The target is a bacterial macro domain-containing protein.

Target sequence: MRKLNIVSGNILDYLSGIDAIVNSANKYMTSGSGVSGAIYKAANKEKLEAYCKENYRILMKTNEVRITPGFDLGIDIIHIYTPKFLKEKEPIQMLLDAYSILLKVASEKGYKNIVTVSLGTGVHGYKHEDVAKPVLGLIKDYLKYSDASFSITLVLSTEDIRDLYINYLN

Starting nanobody (VHH), numbered sequentially along the chain: EVQLVESGGGLVQAGGSLRLSCVASGIDVEEHVLAWYRQPPGNERDWVATIMIGNTLYADSVKGRFTVSRDNAKNTLYLQMNSLEPEDTATYYCWDQLNLIWGQGTLVTVSS

Predicted structure:
């Protein structure tokens, strides 16, 4: 497996060989809409929400990472509450911090293969054309020093967005 | 182990210039993602700038006045600060974006 894989489609279709799936969480750690809602449904919404309520009683802070079992997914879920573009003084840097914290936690947990969506680019208001270059720069630098067996798969919603990211791999 | 050591801070008059250095060990600054932050007295740390492969990002408050650069032979990150204002008074920190490691800081005081 390549260390960085940039693909398009549904994140739930890319779970083969994956140790953990990244969820763009809300601060309450409840089922949301979109990809987050699909992850909760696939994991078993009732079990996952009950687990979060029992084990994580304090609201998530921006860029906080929390790990849960994936229940019916069979892999761990890495929950991260990403910054909102309009609420942050320095939104691009705050998003880079989100990726740095995600990658550090994945390393500390010993995950070898993770799959994620583009953080912050949905309802949190980040635009792909603004974040693709700096985010890929950070990921490339991380992969230069990471374990040789580590891989990350970035799943983008459309082929056009995937191609935008591929063009910034340089 | 990663270590970052800042230097070059001091007292400077408004309108002046100062260059800060961050000497790194345990990483190569050439292609590593590094940042400068600052902490004004009694306030939280504020982001200043980030340098990465092919891209440098600046906070709006310092754009056009501050420049980040690196000297790969000395494994050193620099912050060139021009047109300094009293509001730039802070302890300046070097930050390793990936290892989440801070330097010890260097104090810059801008007098009016």
């Amino acid at each position: 497996m390549r260390k960085l894989n940039i693909v398009s489609g549904n994140i739930l279709d890319y779970l083969s060989g994956i140790d953990a799936i990244v969820n763009s969480a809300n601060k309450y750690m409840t089922s949301g809409s979109g990809v987050s809602g699909a992850i909760y449904k696939a994991a078993n919404k009732e079990k996952l929400e009950a687990y979060c309520k029992e084990n994580y009683r304090i609201l998530m802070k921006t860029n906080e990472v929390r790990i849960t079992p994936g229940f019916d997914l069979g892999i761990d879920i890495i929950h991260i509450y990403t910054p909102k573009f309009l609420k942050e003084k320095e939104p691009i840097q705050m998003l880079l911090d989100a990726y740095s914290i995600l990658l550090k936690v994945a390393s500390e947990k010993g995950y070898k293969n993770i799959v994620t969506v583009s953080l912050g680019t949905g309802v949190h208001g980040y635009k792909h054309e603004d974040v693709a270059k700096p985010v890929l720069g950070l990921i490339k630098d991380y992969l230069k020093y990471s374990d040789a067996s580590f891989s990350i798969t970035l799943v983008l919603s459309t082929e056009d967005i995937r191609d935008l990211y591929i063009n910034y791999l340089n | 182990e990663v270590q970052l050591v800042e230097s070059g801070g001091g007292l400077v008059q408004a309108g002046g210039s100062l260059r800060l250095s961050c000497v790194a060990s345990g990483i190569d600054v050439e292609e590593h993602v590094l940042a400068w932050y600052r902490q004004p007295p009694g306030n939280e740390r504020d982001w200043v700038a980030t340098i990465m492969i092919g891209n440098t990002l600046y906070a709006d408050s310092v754009k056009g006045r501050f420049t980040v650069s690196r000297d790969n032979a000395k494994n050193t990150l620099y912050l060139q600060m021009n047109s300094l204002e009293p509001e730039d008074t802070a302890t300046y920190y070097c930050w390793d974006q990936l290892n989440l490691i801070w330097g010890q800081g260097t104090l810059v005081t801008v007098s009016s």

All the structures and effects described here are computed predictions, judged at the binding interface, and none has been measured.

## Two leucines in CDR3

What happens when the nanobody's CDR3 takes L98F+L100V? The mutant ranks far below the starting design, our first parent. In the parent, L98 rests against the target's L138, D141 and Y142, and L100 lies along the target's K104. The mutant cannot be placed reliably, so we cannot tell whether the larger ring or the shorter valine is responsible.

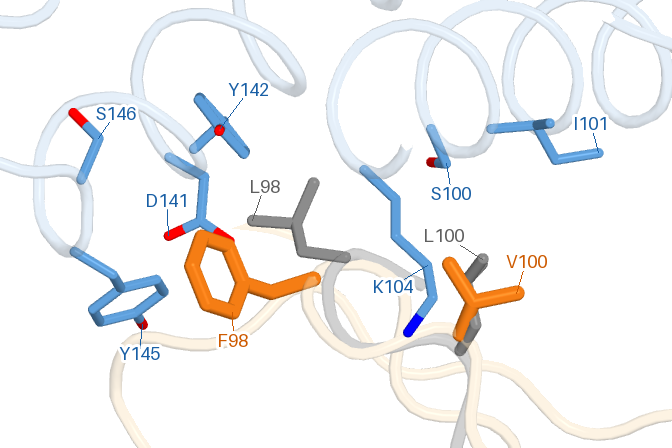
L98F+L100V near target K104, D141 and Y142, with old side chains in gray, new ones in orange and target residues in blue. In every panel, a dashed line is a polar contact in that particular model; the text follows the consensus of the predictions, so the two can differ.

## Three tyrosines

Does N55Y+A59Y in CDR2, together with L98Y in CDR3, help? The combination is predicted to bind more weakly. Y55 adds the target's P134 to an existing contact with K133, and Y59 reaches the target's K89 and E90. However, Y98 keeps only Y142 of leucine's partners, the nanobody's G54 loses its backbone hydrogen bond to K133, and its D46 comes close to the similarly charged E90. These costs may outweigh the added surface.

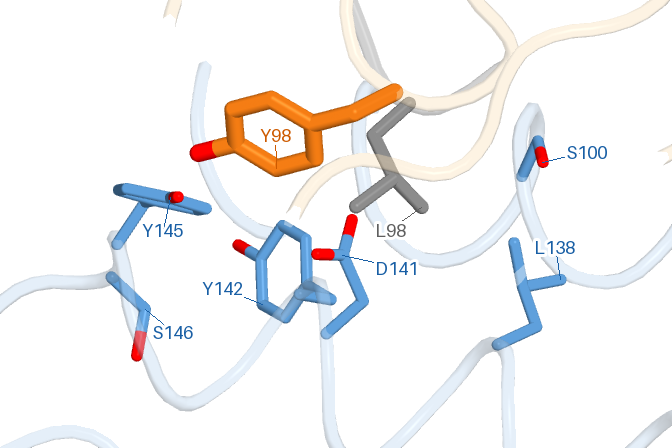
L98Y with target L138, D141 and Y142.

## CDR1 charges and a CDR2 hydroxyl

How does D28H+E31D+T50V fare? It ranks much lower, and its position on the target is uncertain. In the parent, D28 only grazes the target's Y145, E31 forms a salt bridge with K144, and T50 hydrogen-bonds to Q93. Aspartate has less reach than glutamate, and valine resembles threonine without the hydroxyl, so either polar contact could suffer.

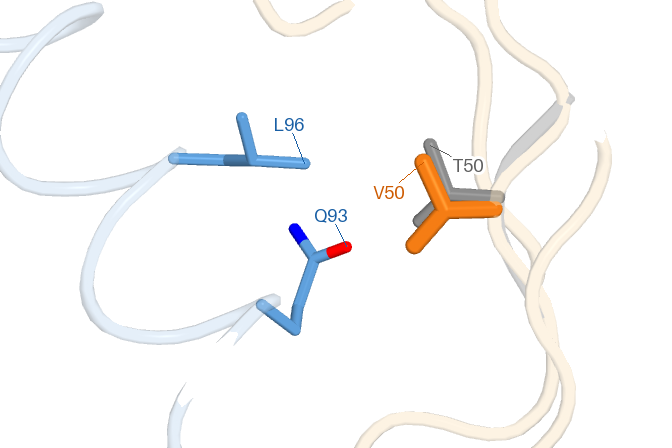
T50V, laid onto the parent's pose, with target Q93 and L96.

## Trading polar and nonpolar surface

What about A59L in CDR2 with L98Q in CDR3? The pair is predicted to be very damaging. The parent's A59 hardly meets the target's E90, whereas L98 sits against the largely nonpolar surface around L138 and Y142. A polar amide plausibly suits that surface poorly, but the mutant yields no trustworthy structure to check.

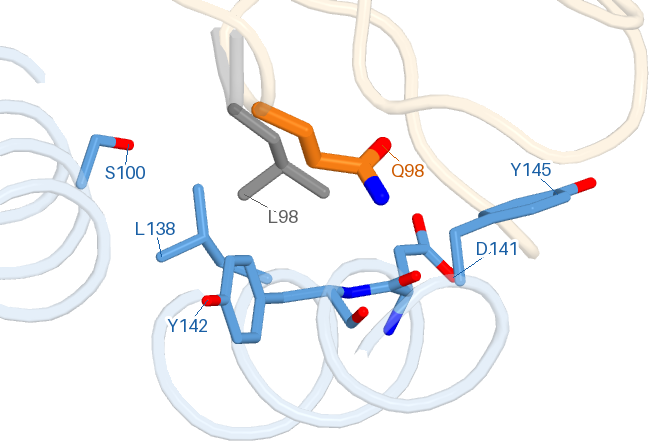
L98Q with target L138, D141 and Y142.

## Shorter side chains at 31 and 97

What does trimming CDR1 and CDR3 with E31G+Q97N do? It is predicted to stabilize the complex, and this mutant becomes the parent. G31 gives up the salt bridge to the target's K144 and merely brushes D141. N97 preserves glutamine's hydrogen bonds to the target's Q93, D97 and S100, along with its contact with L138. The contacts reveal no obvious gain, and neither mutation can be credited alone, but the salt bridge appears dispensable.

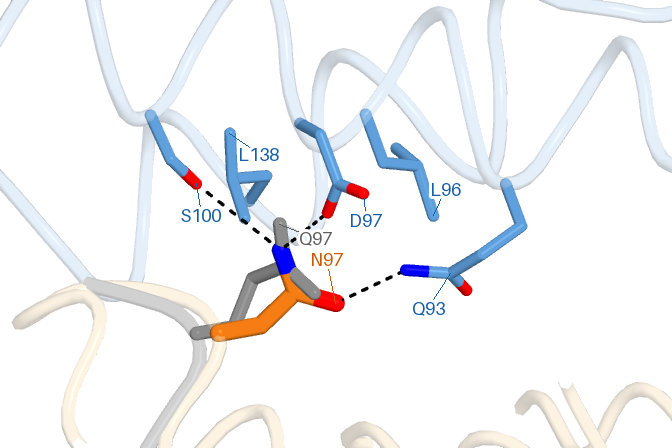
Q97N with target Q93, D97, S100 and L138.

## Leucine at 55

How does the single CDR2 mutation N55L perform? It is predicted to bind more tightly and is carried forward. Asparagine touched only the target's K133, while leucine covers both K133 and P134. A proline ring and the hydrocarbon stem of a lysine make good partners for a nonpolar side chain, which probably explains the gain. It comes despite the loss of a hydrogen bond from framework Y37 to the target's D97.

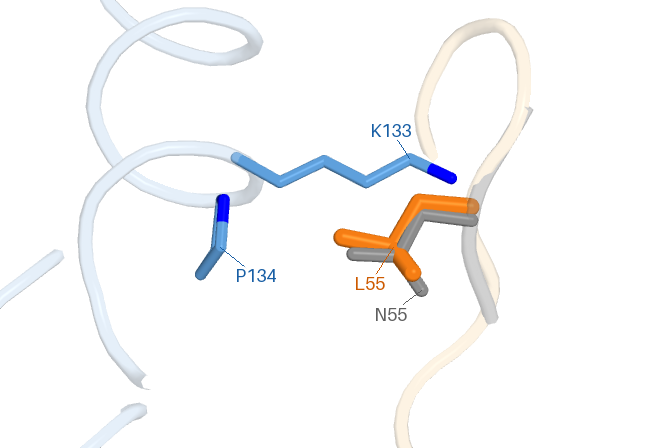
N55L with target K133 and P134.

## Glutamate at 31, phenylalanine at 57

Is there room for G31E in CDR1 and L57F in CDR2? The mutant ranks far below the parent. E31 now lies against the target's K144 and Y145 and hydrogen-bonds to Y145, without recovering its salt bridge. F57 settles on the target's I92 and L96, which leucine only skimmed. Both look like gains, so the contacts leave the drop unexplained.

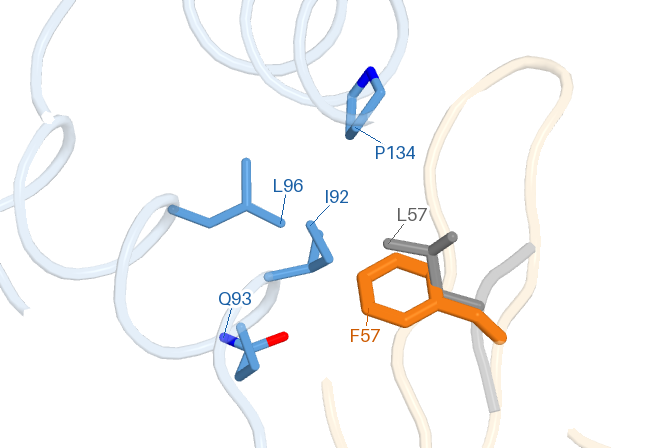
L57F with target I92, L96 and P134.

## Alanine and proline in the loops

What follows from G31A in CDR1 and L100P in CDR3? Together they are predicted to destabilize the complex severely, and no dependable binding arrangement emerges. Alanine adds just a methyl group near the target's D141. Proline removes the leucine that lay against the target's K104 and restricts the backbone, making it a plausible but unproven culprit.

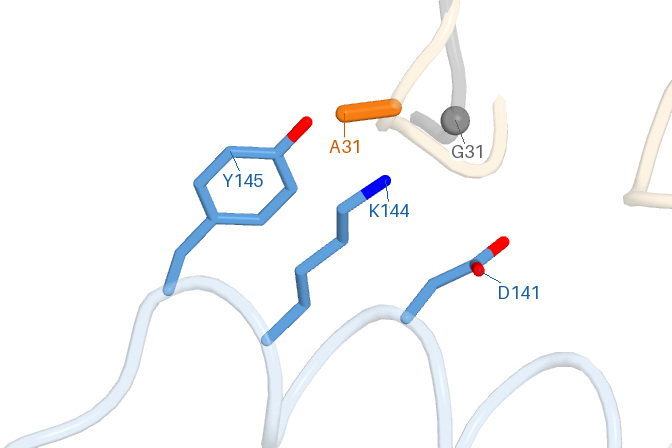
G31A, laid onto the parent's pose, with target D141, K144 and Y145.

## Around the rim

How does the interface respond to G31S in CDR1 with W95Y+N99I in CDR3? The set is predicted to be tolerated, ranking about level with the parent, which stays. S31 brushes the target's D141 as glycine did, I99 remains on the fringe of K104, and Y95 loses tryptophan's faint contact with the target's D97. These side chains seem to contribute little to the interface.

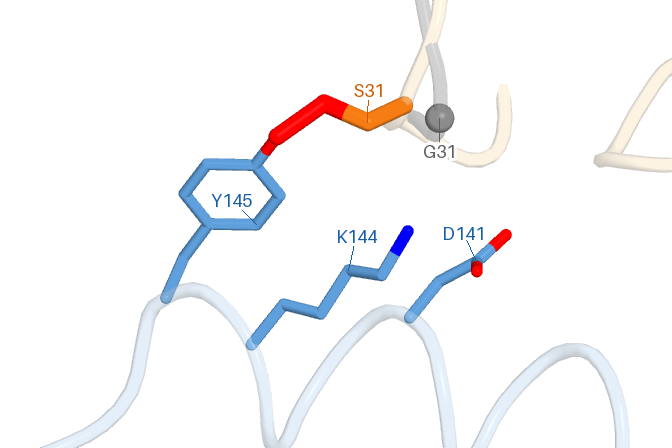
G31S with target D141, K144 and Y145.

## A relocated aspartate and a new ring

What does D28N+G31D+I53F achieve across CDR1 and CDR2? It is predicted to bind much more weakly. N28 loses a slight contact with the target's Y145, D31 meets K144, and position 53, previously without a steady partner, forms a backbone hydrogen bond to D141. That bond does not involve the phenyl ring. Placing another acid near the target's D141 might be costly, but the contacts give no clear explanation.

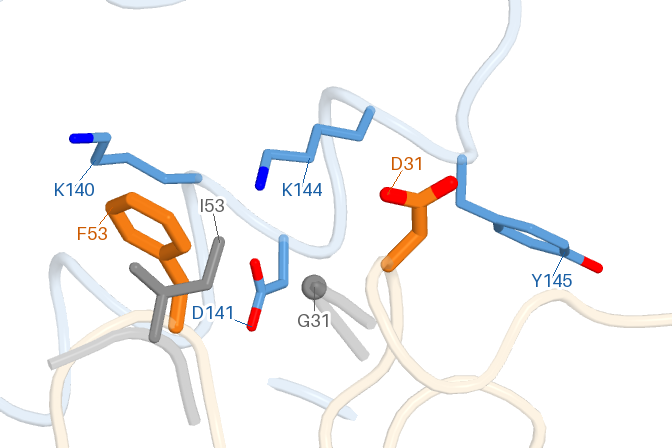
G31D+I53F with target D141, K144 and Y145.

## A larger ring and a shifted branch

Do H32Y in CDR1 and L55I in CDR2 suit the target? They are predicted to be strongly damaging. Y32 leans on the target's Y145 more firmly than histidine does in the parent, and the nanobody's Y37 regains its hydrogen bond to D97. I55, though, retains the target's K133 and loses P134. Isoleucine branches closer to the backbone than leucine and may fit this patch less well, although H32Y could also contribute.

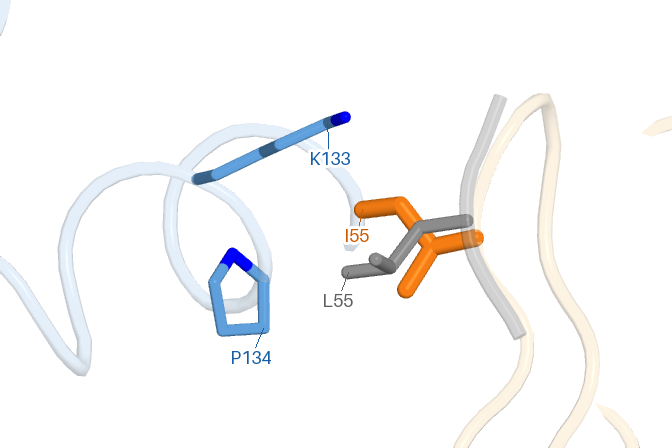
L55I with target K133 and P134.

## Serine at 33

What does V33S do by itself in CDR1? The mutant ranks lower. Valine nestled against the target's L138 and D141; serine hydrogen-bonds to D141 through both side chain and backbone but leaves L138. The nanobody's N97 also loses its side-chain hydrogen bonds to the target's D97 and S100. In this parent, the new polar contacts apparently do not repay what is lost.

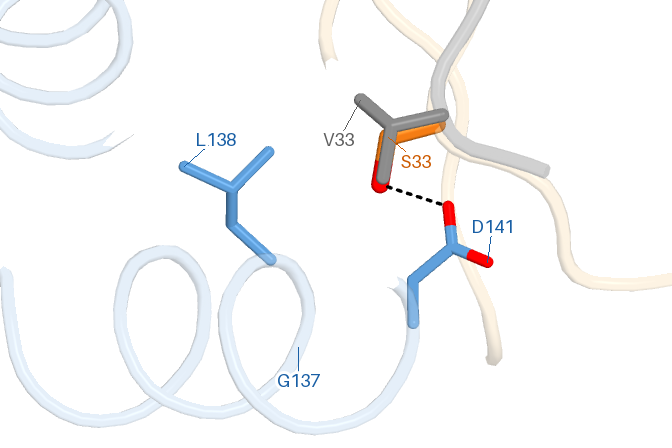
V33S with target G137, L138 and D141.

## Two reversions and an isoleucine

How does G31E+L55N+N97I, spanning all three CDRs, compare? It is predicted to destabilize the complex greatly. E31 only grazes the target's D141 and K144, and N55 gives up P134, undoing an earlier gain. I97 contacts the target's L96, D97 and S100 and keeps the backbone hydrogen bond to S100, but its side chain cannot form such bonds. The nanobody's L98 also reaches S100, yet the added packing seems inadequate compensation.

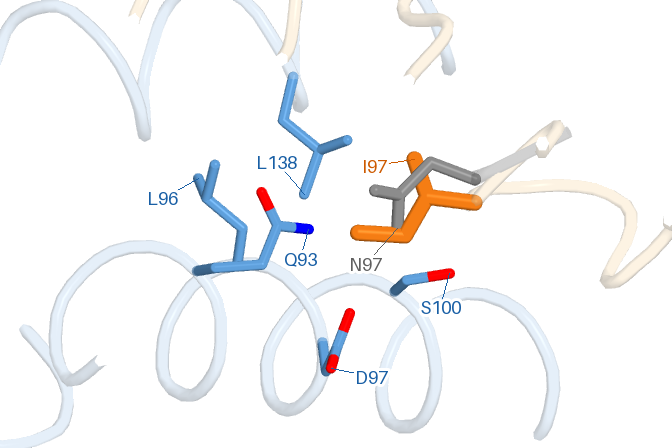
N97I with target Q93, L96, D97 and S100.

## Proline at 33, leucine at 52

What comes of V33P in CDR1 with M52L in CDR2? The mutant is predicted to bind far more weakly. P33 keeps valine's contacts with the target's L138 and D141. L52 holds P134 and exchanges methionine's contact with G137 for L138, while the nanobody's I53 moves against D141. Little is visibly lost, so the cause is unclear; proline's rigidity and missing backbone NH are possibilities.

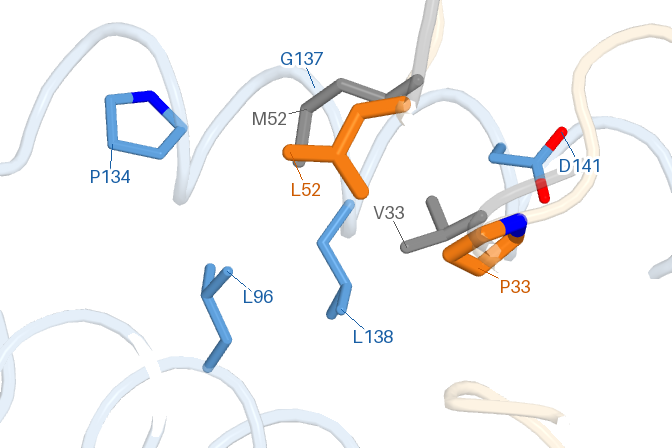
V33P+M52L with target P134, G137, L138 and D141.

## Asparagine at 98

Can L98N, a swap of similar size in CDR3, stand in for leucine? It ranks far lower. Asparagine retains the target's Y142 but loses L138 and D141. The nanobody's V33 also parts from D141, while I53 picks it up. This single mutation makes a strong case for leucine here. Since mutants carrying phenylalanine, tyrosine or glutamine also fell, both shape and nonpolar character probably matter.

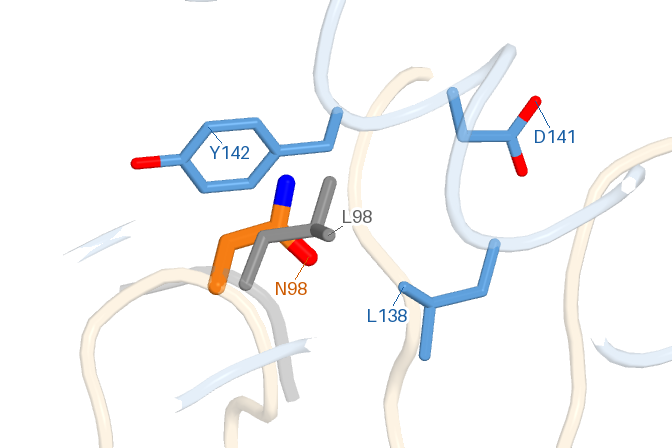
L98N with target L138, D141 and Y142.

## Two serines and a leucine

What happens when V33S in CDR1 joins M52L+I53S in CDR2? The trio is predicted to be advantageous and becomes the new parent. S33 hydrogen-bonds to the target's D141, and S53 does so through both side chain and backbone, where isoleucine had no steady contact. L52 covers the target's P134 and L138, perhaps replacing the packing that V33 supplied.

The nanobody's N97 again loses its side-chain hydrogen bonds to the target's D97 and S100, so that loss need not be decisive. V33S ranked lower alone, as did M52L beside V33P, which shows how much the neighbors matter.

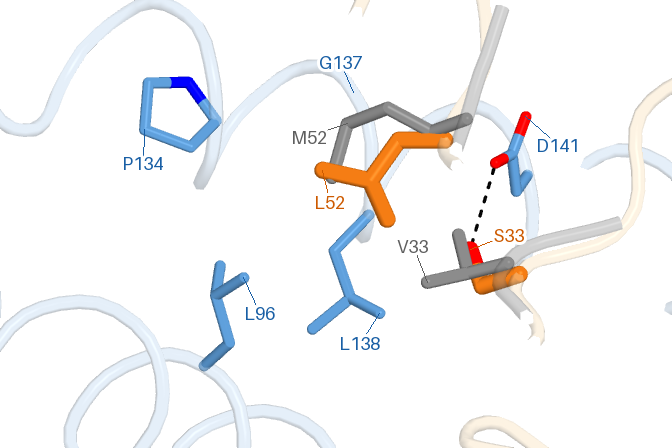
V33S+M52L with target P134, L138 and D141.

## Threonine, glutamine and phenylalanine

Does S33T in CDR1 work with L55Q+L57F in CDR2? The mutant is predicted to bind more weakly. T33 adds a backbone hydrogen bond to the target's D141, Q55 bonds to the backbone of K133, and F57 rests on L96. Elsewhere, the nanobody's D28 and N97 gain hydrogen bonds and S53 meets the target's G137. But position 55 leaves P134, and L52 loses both P134 and L138. That nonpolar coverage may be worth more than the extra bonds.

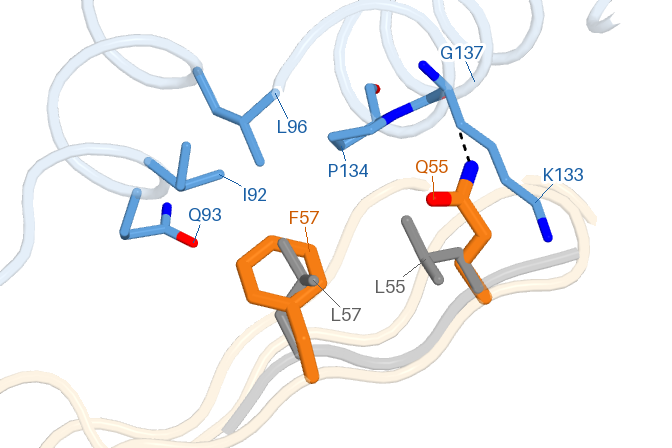
L55Q+L57F with target L96, K133 and P134.

## Glutamate, histidine and valine

How does G31E+L55H+L100V, with one mutation in each CDR, turn out? It ranks far below the parent. E31 contacts the target's K144, the nanobody's S53 gains a hydrogen bond to that lysine, and H55 keeps both K133 and P134. In CDR3, however, V100 only skims the target's K104 where leucine covered I101 and K104, and L98 loses L138. Thinner CDR3 packing is a reasonable explanation, though the mutations cannot be separated.

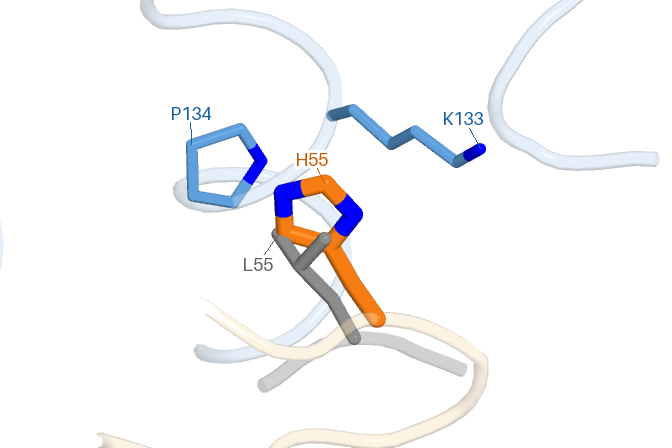
L55H with target K133 and P134.

## What this target wants

The best design carries E31G+V33S+M52L+I53S+N55L+Q97N. It ranks far above the starting nanobody, and its interface is predicted with confidence.

Final sequence: EVQLVESGGGLVQAGGSLRLSCVASGIDVEGHSLAWYRQPPGNERDWVATILSGLTLYADSVKGRFTVSRDNAKNTLYLQMNSLEPEDTATYYCWDNLNLIWGQGTLVTVSS

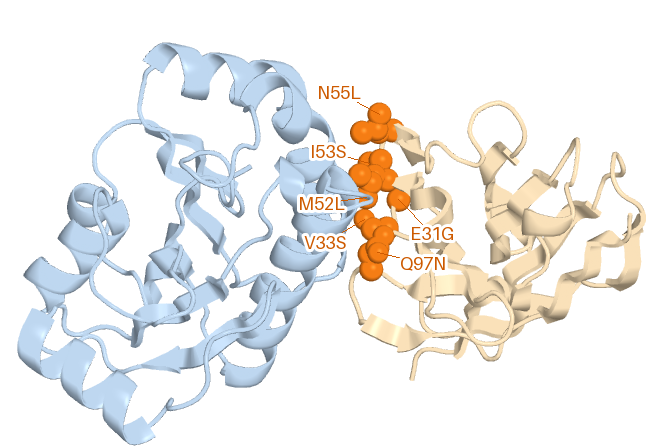
The final complex, with the target in pale blue, the nanobody in pale orange and side chains that differ from the start as orange spheres.

The predictions favor leucines along the target's helical face: L55 over K133 and P134, L52 over P134 and L138, L98 against L138, D141 and Y142, and L100 against I101 and K104. The evidence is most direct at 55 and 98, where single mutations isolate the effect.

For the target's D141, they favor small hydroxyl side chains at nanobody positions 33 and 53, when accompanied by L52. The nanobody's N97 holds the target's S100 through a backbone hydrogen bond. Unchanged residues complete the interface: the nanobody's W47 and T50 hydrogen-bond to Q93, its D46 pairs with K89, and its E30 and H32 engage Y145. Position 31 does well as glycine, and serine appears tolerated.

The predictions argue against a polar residue at 98 and against giving up the target's P134 or L138 in exchange for hydrogen bonds. Acids returned to 31, prolines at 33 or 100, valine at 100, phenylalanine at 57 and aromatic rings at 98 all appeared only in lower-ranking mutants, though always alongside other mutations.